# Fitting a helical minibinder to a Paracoccus regulator domain

The target is a Paracoccus protein annotated as containing an HTH-type transcriptional regulator MT1864/Rv1816-like C-terminal domain, and the sequence here may be just one domain of it. The site is mostly helical, with a loop at one edge, and mixes hydrophobic and charged side chains. An 87-residue minibinder meets it with two helices.

All structures here are computed, and every verdict on binding comes from a prediction of the interface, with nothing measured.

Target sequence: MASSETVYAQAIRIMTTLVSHPDAPTTAEVARRLGTDESQLTEVFRDDAHLLEAALENALVLLHDQCVTSVVRIDPDDPLAQFVALSDAYIEWANRHPAEFMILGSLPAKRAVASGNLLRYEQSIHALMLRMLKQAQGKGLIEPDADIKLLVTTARSFAYGVAQKMISGNIARWMETDASLDAARRALHLFTRKIMTPTPA

Starting binder: SLRKEPEEFMREQIKRLRRKFRRIMKILKEQREEAKKKAKKKSDDDDDDDGDDEIEEIDRRYDEWMEFIRPLFRQLYDIMLETLLNG

Predicted starting complex, target first:
């Protein structure tokens, strides 16, 4: 016998799945919004995957530009200030470019590795974080035997969560403020202060 | 027809990248020279030979920083150039 899950139960299950996986744009939808024929658009974007990769690359270029531009203004011997500048750049970028934040946040690791270009973009920002935390460790701001890879992984995960909750309005609700960006920035600063504690004299 | 738009787009992106890179390297070079001026002025006032060591460390620090930054932009440039040449 067909186990017939009710339409009501199926709708709940499907909705739960869709909330977990954001939709990707298609060439058809992009052509419709541009008012162009899809066949003309596929002359320059072979398929949906090619268009998606172009959008992801553009998002990473914007993030890279925001991050590098902010960090280079800081004394290269001050990794704490550099890391604060980097976290400010990230949260400000997410606030200004929420769609780019969303599409990058949904990128599976296998997709990133399969696309050599996306991996190279991502690795540049990752390298900045590794440099800053290793330098901070060498200056005694981080425990000498701390796992820097784990710290970078944790910092990236936390920053993503803060940005997501900022965009969803939950940071503002939890902090009881209408200054959502400022509250999110303060959360990232709190994290930085907790991982970079100066060694007592 | 959209046929020329990918090439025009990539050429403009490459141009913007080069301008940003030049601007960033100029900022770093100016910061290095300003730091060296401060170190030399302090050394002259204190009549202290440590000024030469500090100037050398400033050069080393900024050279290392610029050499870390340069490949980050070279990588982006190479990706954009590959896209332009391969369509």
């Amino acid at each position: 016998m067909a186990s017939s899950e009710t339409v009501y139960a199926q709708a709940i299950r499907i909705m739960t799945t869709l909330v977990s996986h954001p939709d990707a744009p298609t060439t058809a939808e992009v052509a419709r919004r541009l008012g162009t024929d899809e066949s003309q658009l596929t002359e320059v974007f072979r398929d949906d995957a090619h268009l998606l990769e172009a959008a992801l690359e553009n998002a990473l270029v914007l993030l890279h530009d925001q991050c590098v531009t902010s960090v280079v203004r800081i004394d290269p011997d001050d990794p704490l200030a550099q890391f604060v500048a980097l976290s400010d750049a990230y949260i400000e970028w997410a606030n200004r470019h929420p769609a780019e934040f969303m599409i990058l946040g949904s990128l599976p690791a296998k997709r990133a590795v399969a696309s050599g270009n996306l991996l190279r973009y991502e690795q540049s920002i990752h390298a900045l974080m590794l440099r800053m935390l290793k330098q901070a460790q060498g200056k005694g701001l981080i425990e000498p035997d701390a796992d820097i890879k784990l710290l970078v992984t944790t910092a990236r995960s936390f920053a993503y969560g803060v940005a997501q909750k900022m965009i969803s309005g939950n940071i503002a609700r939890w902090m009881e403020t209408d200054a959502s960006l400022d509250a999110a920035r303060r959360a990232l600063h709190l994290f930085t202060r907790k991982i970079m504690t100066p060694t007592p004299a | 027809s959209l046929r020329k738009e990918p090439e025009e787009f990539m050429r403009e992106q490459i141009k913007r990248l080069r301008r940003k890179f030049r601007r960033i390297m100029k900022i770093l070079k100016e910061q290095r020279e300003e730091a060296k001026k401060k170190a030399k002025k302090k050394s002259d006032d204190d009549d202290d030979d440590d000024g030469d060591d500090e100037i050398e460390e400033i050069d080393r620090r900024y050279d290392e920083w610029m050499e870390f930054i340069r490949p980050l932009f070279r990588q982006l440039y190479d990706i954009m150039l590959e896209t332009l040449l391969n369509g």

Each candidate adds mutations to the best binder so far, the incumbent, and is compared with it.

## The face of helix 2

What happens with isoleucine in place of Tyr62 and threonine in place of Gln75? The candidate ranks far lower, and the starting design stays. Tyr62 rests on the target's Pro76, while Gln75 lies against target Arg120 and hydrogen-bonds to Ser124. The mutant cannot be placed reliably on the target. Its shorter, branched side chains may lack the reach, but either mutation could be responsible.

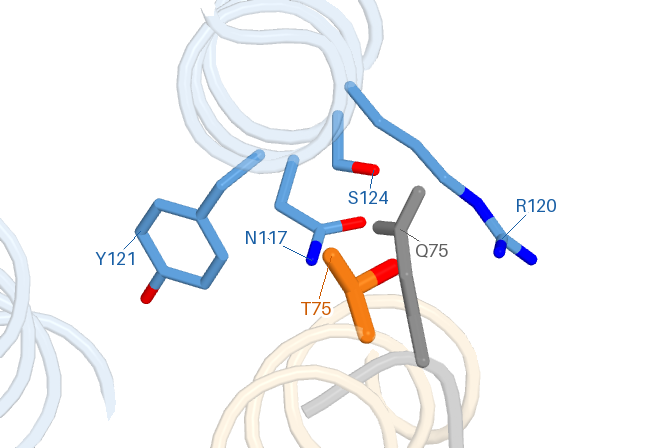
Threonine in place of Gln75 near target Asn117, Arg120, Tyr121 and Ser124, with the old side chain gray, the new one orange and the target's residues blue. Each close-up shows one of several predicted models, with close polar atoms joined by dashes; the description keeps to bonds found in a majority of the models.

How about serine in place of Phe73 and valine in place of Ile79? The ranking hardly moves, so neither is kept. Serine only grazes the target's Val68, where phenylalanine packed, and valine holds target Asn117 and Tyr121 while letting go of Arg120. Binder Leu76 picks up target Val61, which may offset the losses.

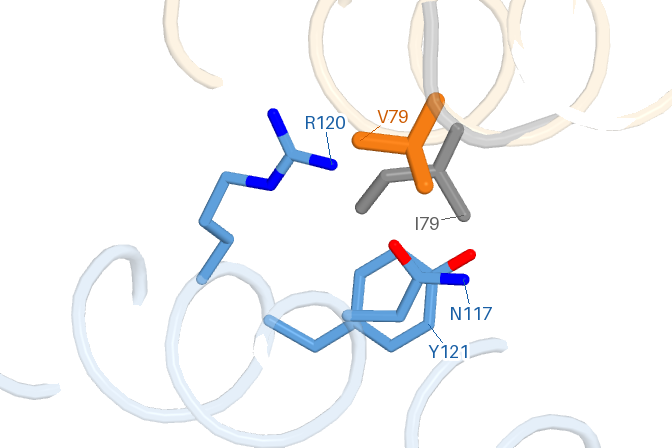
Valine in place of Ile79, with target Asn117, Arg120 and Tyr121.

What comes of phenylalanine in place of Trp65 and glutamate in place of Leu72? This candidate ranks higher and becomes the incumbent. The smaller ring keeps tryptophan's contacts with the target's Val71, Val72, Pro76, Leu128 and Arg131. Leu72 packed against target Ser124 and Leu128, whereas glutamate forms a salt bridge with Arg120 and a hydrogen bond to Ser124, which binder Gln75 gives up. An acid plausibly suits that polar patch, although the gain belongs to both mutations together.

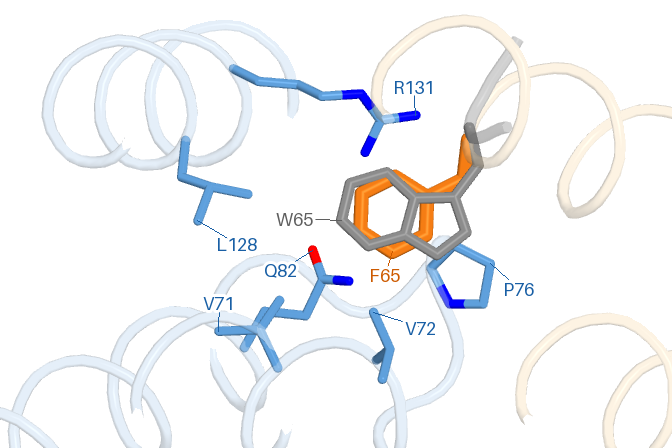
Phenylalanine in place of Trp65, with target Val71, Val72, Pro76, Gln82, Leu128 and Arg131.

## Helix 1 and its neighbors

Where do isoleucine in place of Leu2 and histidine in place of Met10 leave the design? It ranks better, and both are carried forward. Isoleucine covers the same target residues as leucine: Val7, Gln40, Leu41 and Val44. Methionine had no lasting contact, but histidine hydrogen-bonds to the target's Tyr8. That bond is a likely contributor, though histidine is never tested alone.

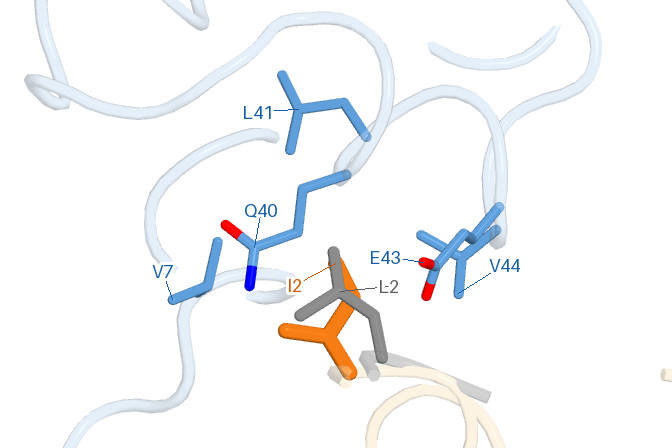
Isoleucine in place of Leu2, with target Val7, Gln40, Leu41, Glu43 and Val44.

What about valine in place of Leu17 and leucine in place of Phe68? The pair ranks much worse and is dropped. Leu17 only brushed the target's Tyr121, and valine makes no consistent contact. Phe68 spans target Ala127, Leu128 and Arg131, of which leucine retains only Arg131. The broad ring seems to cover a surface that leucine cannot.

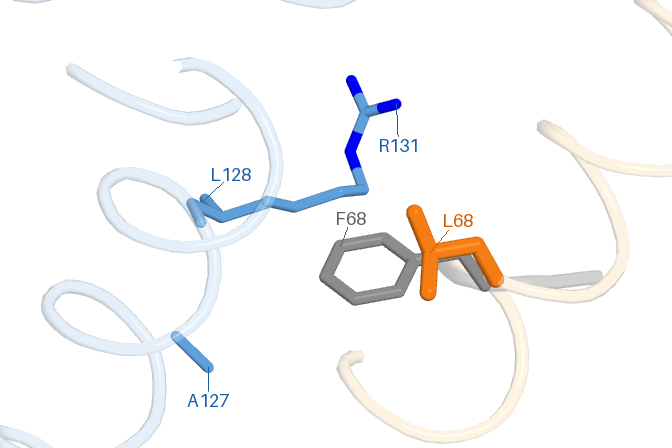
Leucine in place of Phe68, with target Ala127, Leu128 and Arg131.

How does the binder fare with glutamate in place of Ile24 and valine in place of Ile27? It ranks far below the incumbent. Ile24 packs against the target's Val68 and Val72. Glutamate keeps Val72, adds Thr69 and forms a salt bridge with Arg73, but leaves Val68. At position 27, valine loses isoleucine's hold on target Val72 and Arg73. The new charge pair apparently cannot repay the lost hydrophobic packing.

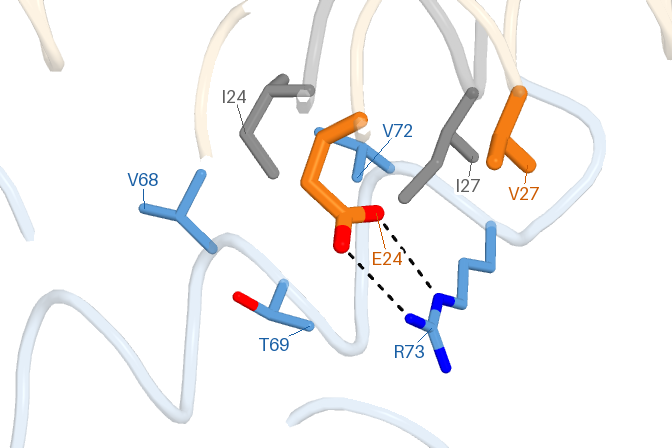
Glutamate in place of Ile24 and valine in place of Ile27, with target Val68, Thr69, Val72 and Arg73.

## From the target's loop to its Asn117

What do leucine in place of Tyr62 and phenylalanine in place of Gln75 do? The ranking falls steeply, and the incumbent stands. No dependable binding arrangement emerges to replace Tyr62's packing on target Pro76 or Gln75's hydrogen bond to target Arg120. Both new residues at position 75 have fared badly, small and large alike, but always alongside the loss of Tyr62, so the effects cannot be separated.

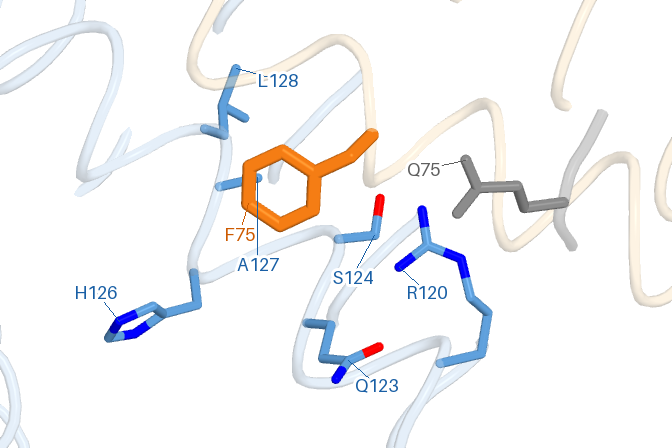
Phenylalanine in place of Gln75, laid onto the earlier design's pose, with target Arg120, Gln123, Ser124, His126, Ala127 and Leu128.

And isoleucine in place of Phe68, with leucine in place of Thr83? This candidate ranks far worse. Like leucine before it, isoleucine at 68 keeps the target's Arg131 and loses Ala127 and Leu128, which strengthens the case for a ring. At 83, threonine's hydrogen bond to target Asn117 gives way to glancing contact with Glu57 and Asn117.

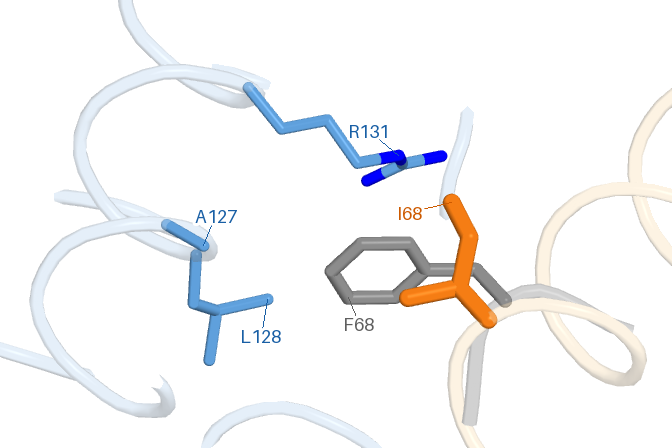
Isoleucine in place of Phe68, with target Ala127, Leu128 and Arg131.

What follows from aspartate in place of Leu28 and leucine in place of Thr83? The design ranks much lower, and its position on the target becomes uncertain. Leu28 packed against the target's Val72, a poor neighbor for a charged group, and leucine at 83 cannot make threonine's hydrogen bond to target Asn117. Either change might account for the drop.

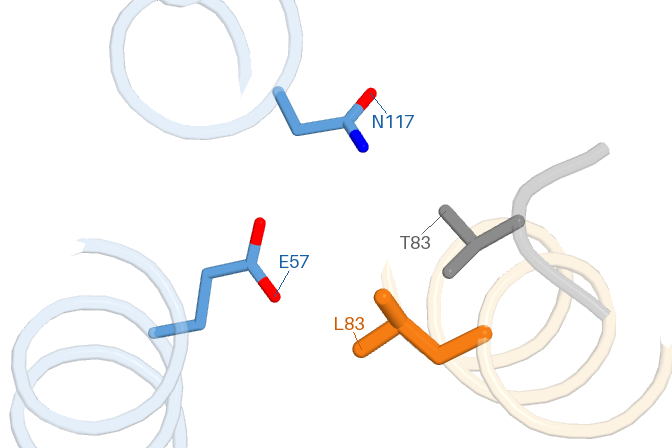
Leucine in place of Thr83, with target Glu57 and Asn117.

## The start of helix 1 and the end of helix 2

How do tyrosine in place of Phe9 and methionine in place of Leu76 compare? They rank level with the incumbent, which stays. Tyrosine sits on the target's Tyr8, Ala9 and Ile12 just as phenylalanine does. Methionine keeps leucine's contacts with target His64 and Tyr121, losing Arg120. Similar size and character seem to be enough at both positions.

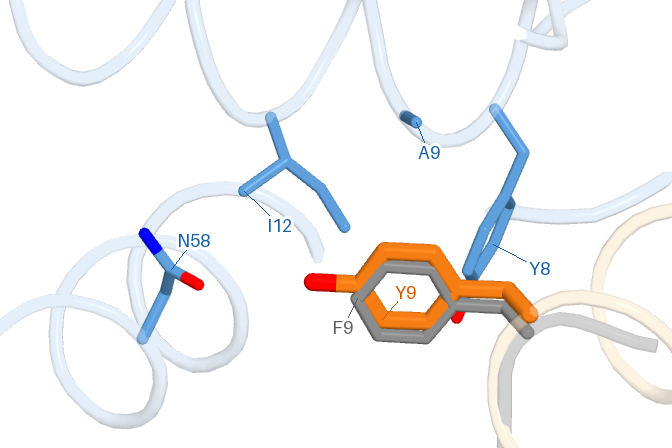
Tyrosine in place of Phe9, with target Tyr8, Ala9, Ile12 and Asn58.

What is the effect of threonine in place of Glu8 and methionine in place of Thr83? The candidate ranks lower and is set aside. Glu8 scarcely reached the target's Thr6, and its replacement has no stable contact. Methionine packs against target Glu57 and Asn117 but gives up the hydrogen bond to Asn117, perhaps a poor trade beside such polar residues.

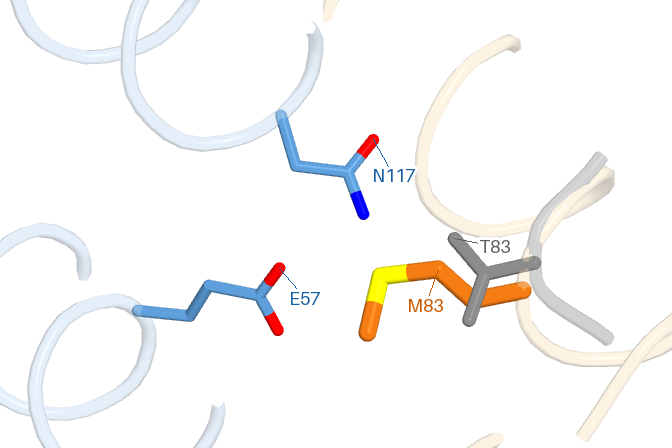
Methionine in place of Thr83, with target Glu57 and Asn117.

What happens with alanine in place of Pro6 and arginine in place of Gln13? This one ranks higher and takes over as incumbent. Alanine keeps proline's packing on the target's Tyr8 and Val44, and is generally more comfortable in a helix. Glutamine only skimmed target Asn58, while arginine hydrogen-bonds to it, lies along Val61 and forms a salt bridge with Glu57. Its length and charge offer the most visible explanation, though alanine may share the credit.

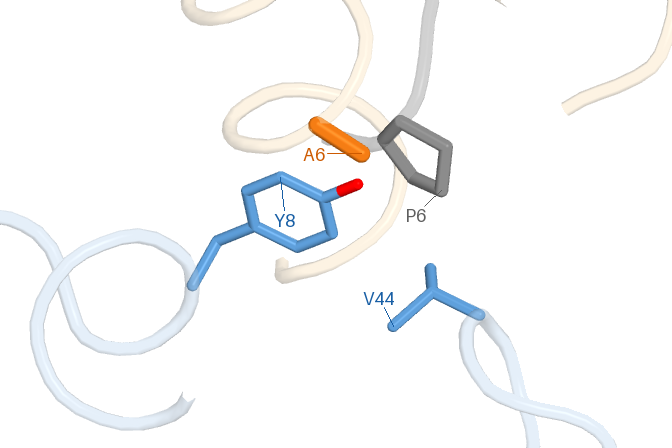
Alanine in place of Pro6, with target Tyr8 and Val44.

What about glutamine in place of both Glu5 and Glu64? The ranking is essentially unchanged, and neither is adopted. At position 5, glutamine preserves the packing on the target's Thr6 and the hydrogen bonds to the backbone of Val7 and Tyr8, which do not require a charge. Position 64 loses only a marginal contact with target Arg131.

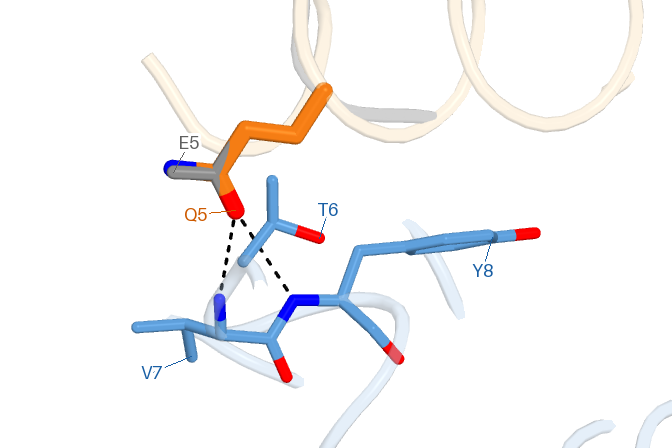
Glutamine in place of Glu5, with target Thr6, Val7 and Tyr8.

How do alanine in place of Glu34 and valine in place of Thr83 fare? They rank worse than the incumbent. Position 34 has no persistent target contact either way, and at 83 both threonine and valine now merely graze the target's Glu57 and Asn117. The contacts do not explain this result, although every candidate lacking threonine's hydroxyl has ranked lower.

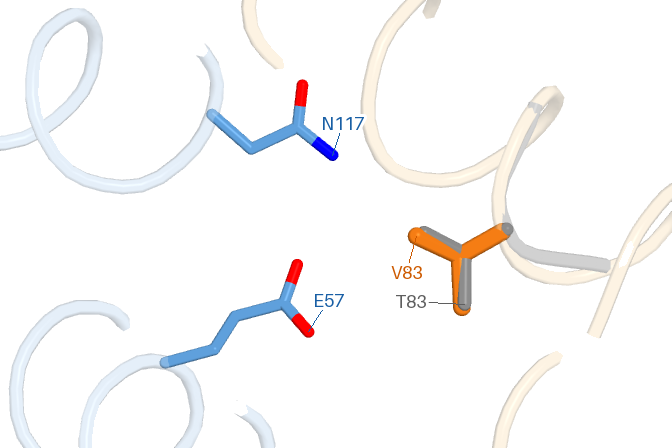
Valine in place of Thr83, with target Glu57 and Asn117.

## Around the target's Val72

What comes of glutamine in place of Glu5 together with methionine in place of Gln31? The two designs rank about equally, so the incumbent remains. Glutamine again preserves position 5's contacts. Methionine exchanges Gln31's hydrogen bond to the backbone of target Arg73 for packing on Arg73 and Ile74, apparently an even trade.

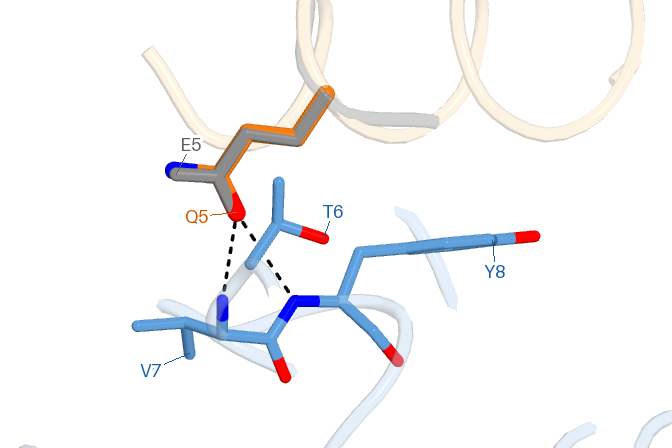
Glutamine in place of Glu5, with target Thr6, Val7 and Tyr8.

Where do glutamine in place of Leu28 and alanine in place of Leu76 land? They rank far lower. Leu28 touches the target's Val72 only lightly in this incumbent, and glutamine adds a hydrogen bond to its backbone. Alanine, however, hardly reaches target His64 and Tyr121, where leucine packed, and binder Arg13 loses its salt bridge. Since methionine was tolerated at 76, lost bulk is a reasonable suspect, but both polar replacements of Leu28 also accompany large drops.

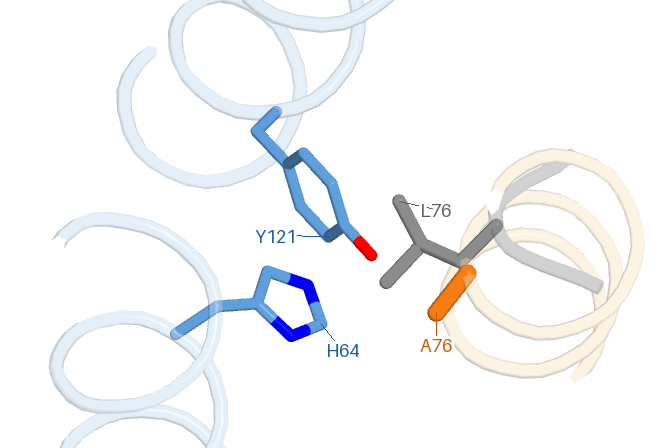
Alanine in place of Leu76, with target His64 and Tyr121.

What do leucine in place of Ile24 and threonine in place of Arg61 do? The candidate ranks worse and is not kept. Leucine retains the target's Val72 and adds Thr69. Threonine packs on target Pro76 and Asp77 but cannot replace arginine's salt bridges with Asp75 and Asp77, and binder Arg13's bridge to target Glu57 also disappears. Lost charge pairing is a plausible cause.

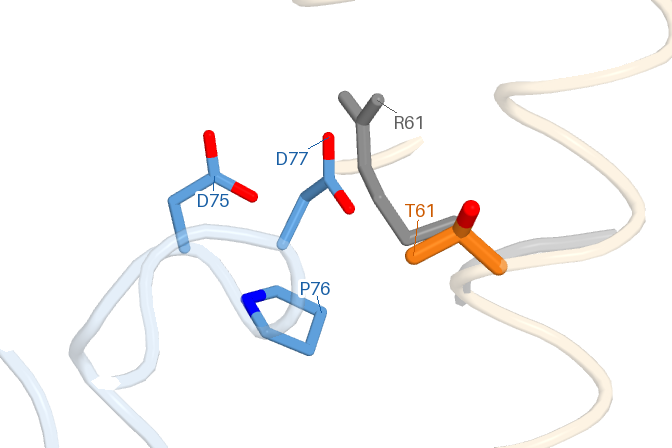
Threonine in place of Arg61, with target Asp75, Pro76 and Asp77.

## The whole interface

The best design carries isoleucine in place of Leu2, alanine in place of Pro6, histidine in place of Met10, arginine in place of Gln13, phenylalanine in place of Trp65 and glutamate in place of Leu72. It ranks far higher than the start, and its interface is predicted with confidence.

Final binder: SIRKEAEEFHRERIKRLRRKFRRIMKILKEQREEAKKKAKKKSDDDDDDDGDDEIEEIDRRYDEFMEFIRPEFRQLYDIMLETLLNG

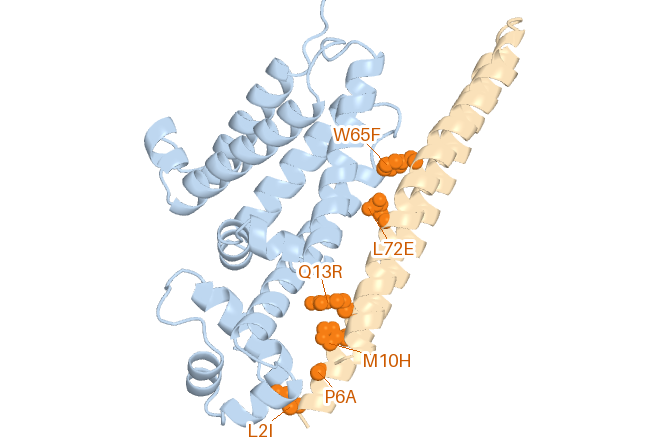
The final complex, with the target pale blue, the binder pale orange and the side chains that differ from the start as orange spheres.

Mutations always came in pairs, so preferences at single positions are inferences. The predictions favor hydrophobic cover along the middle of the site: an aromatic ring at binder position 68 over target Ala127 and Leu128, phenylalanine at 65 and isoleucine at 24 against target Val72, and leucine or methionine at 76 against target His64 and Tyr121. Near the target's Tyr8, they favor binder Ile2 and Ala6, a ring at 9 and a hydrogen-bonding histidine at 10.

Around that packing, the models prefer matched polar groups: binder Arg13 by target Glu57 and Asn58, binder Arg61 by the acidic loop, and binder Glu72 by target Ser124. Positions 5 and 31 allow some freedom, as do 73 and 79.

The predictions argue against replacing the binder's Tyr62 and Gln75 together, swapping Phe68 for an aliphatic residue, shrinking Leu76 to alanine, putting an acid at 24 or a polar group at 28 beside the target's Val72, and making position 83 hydrophobic.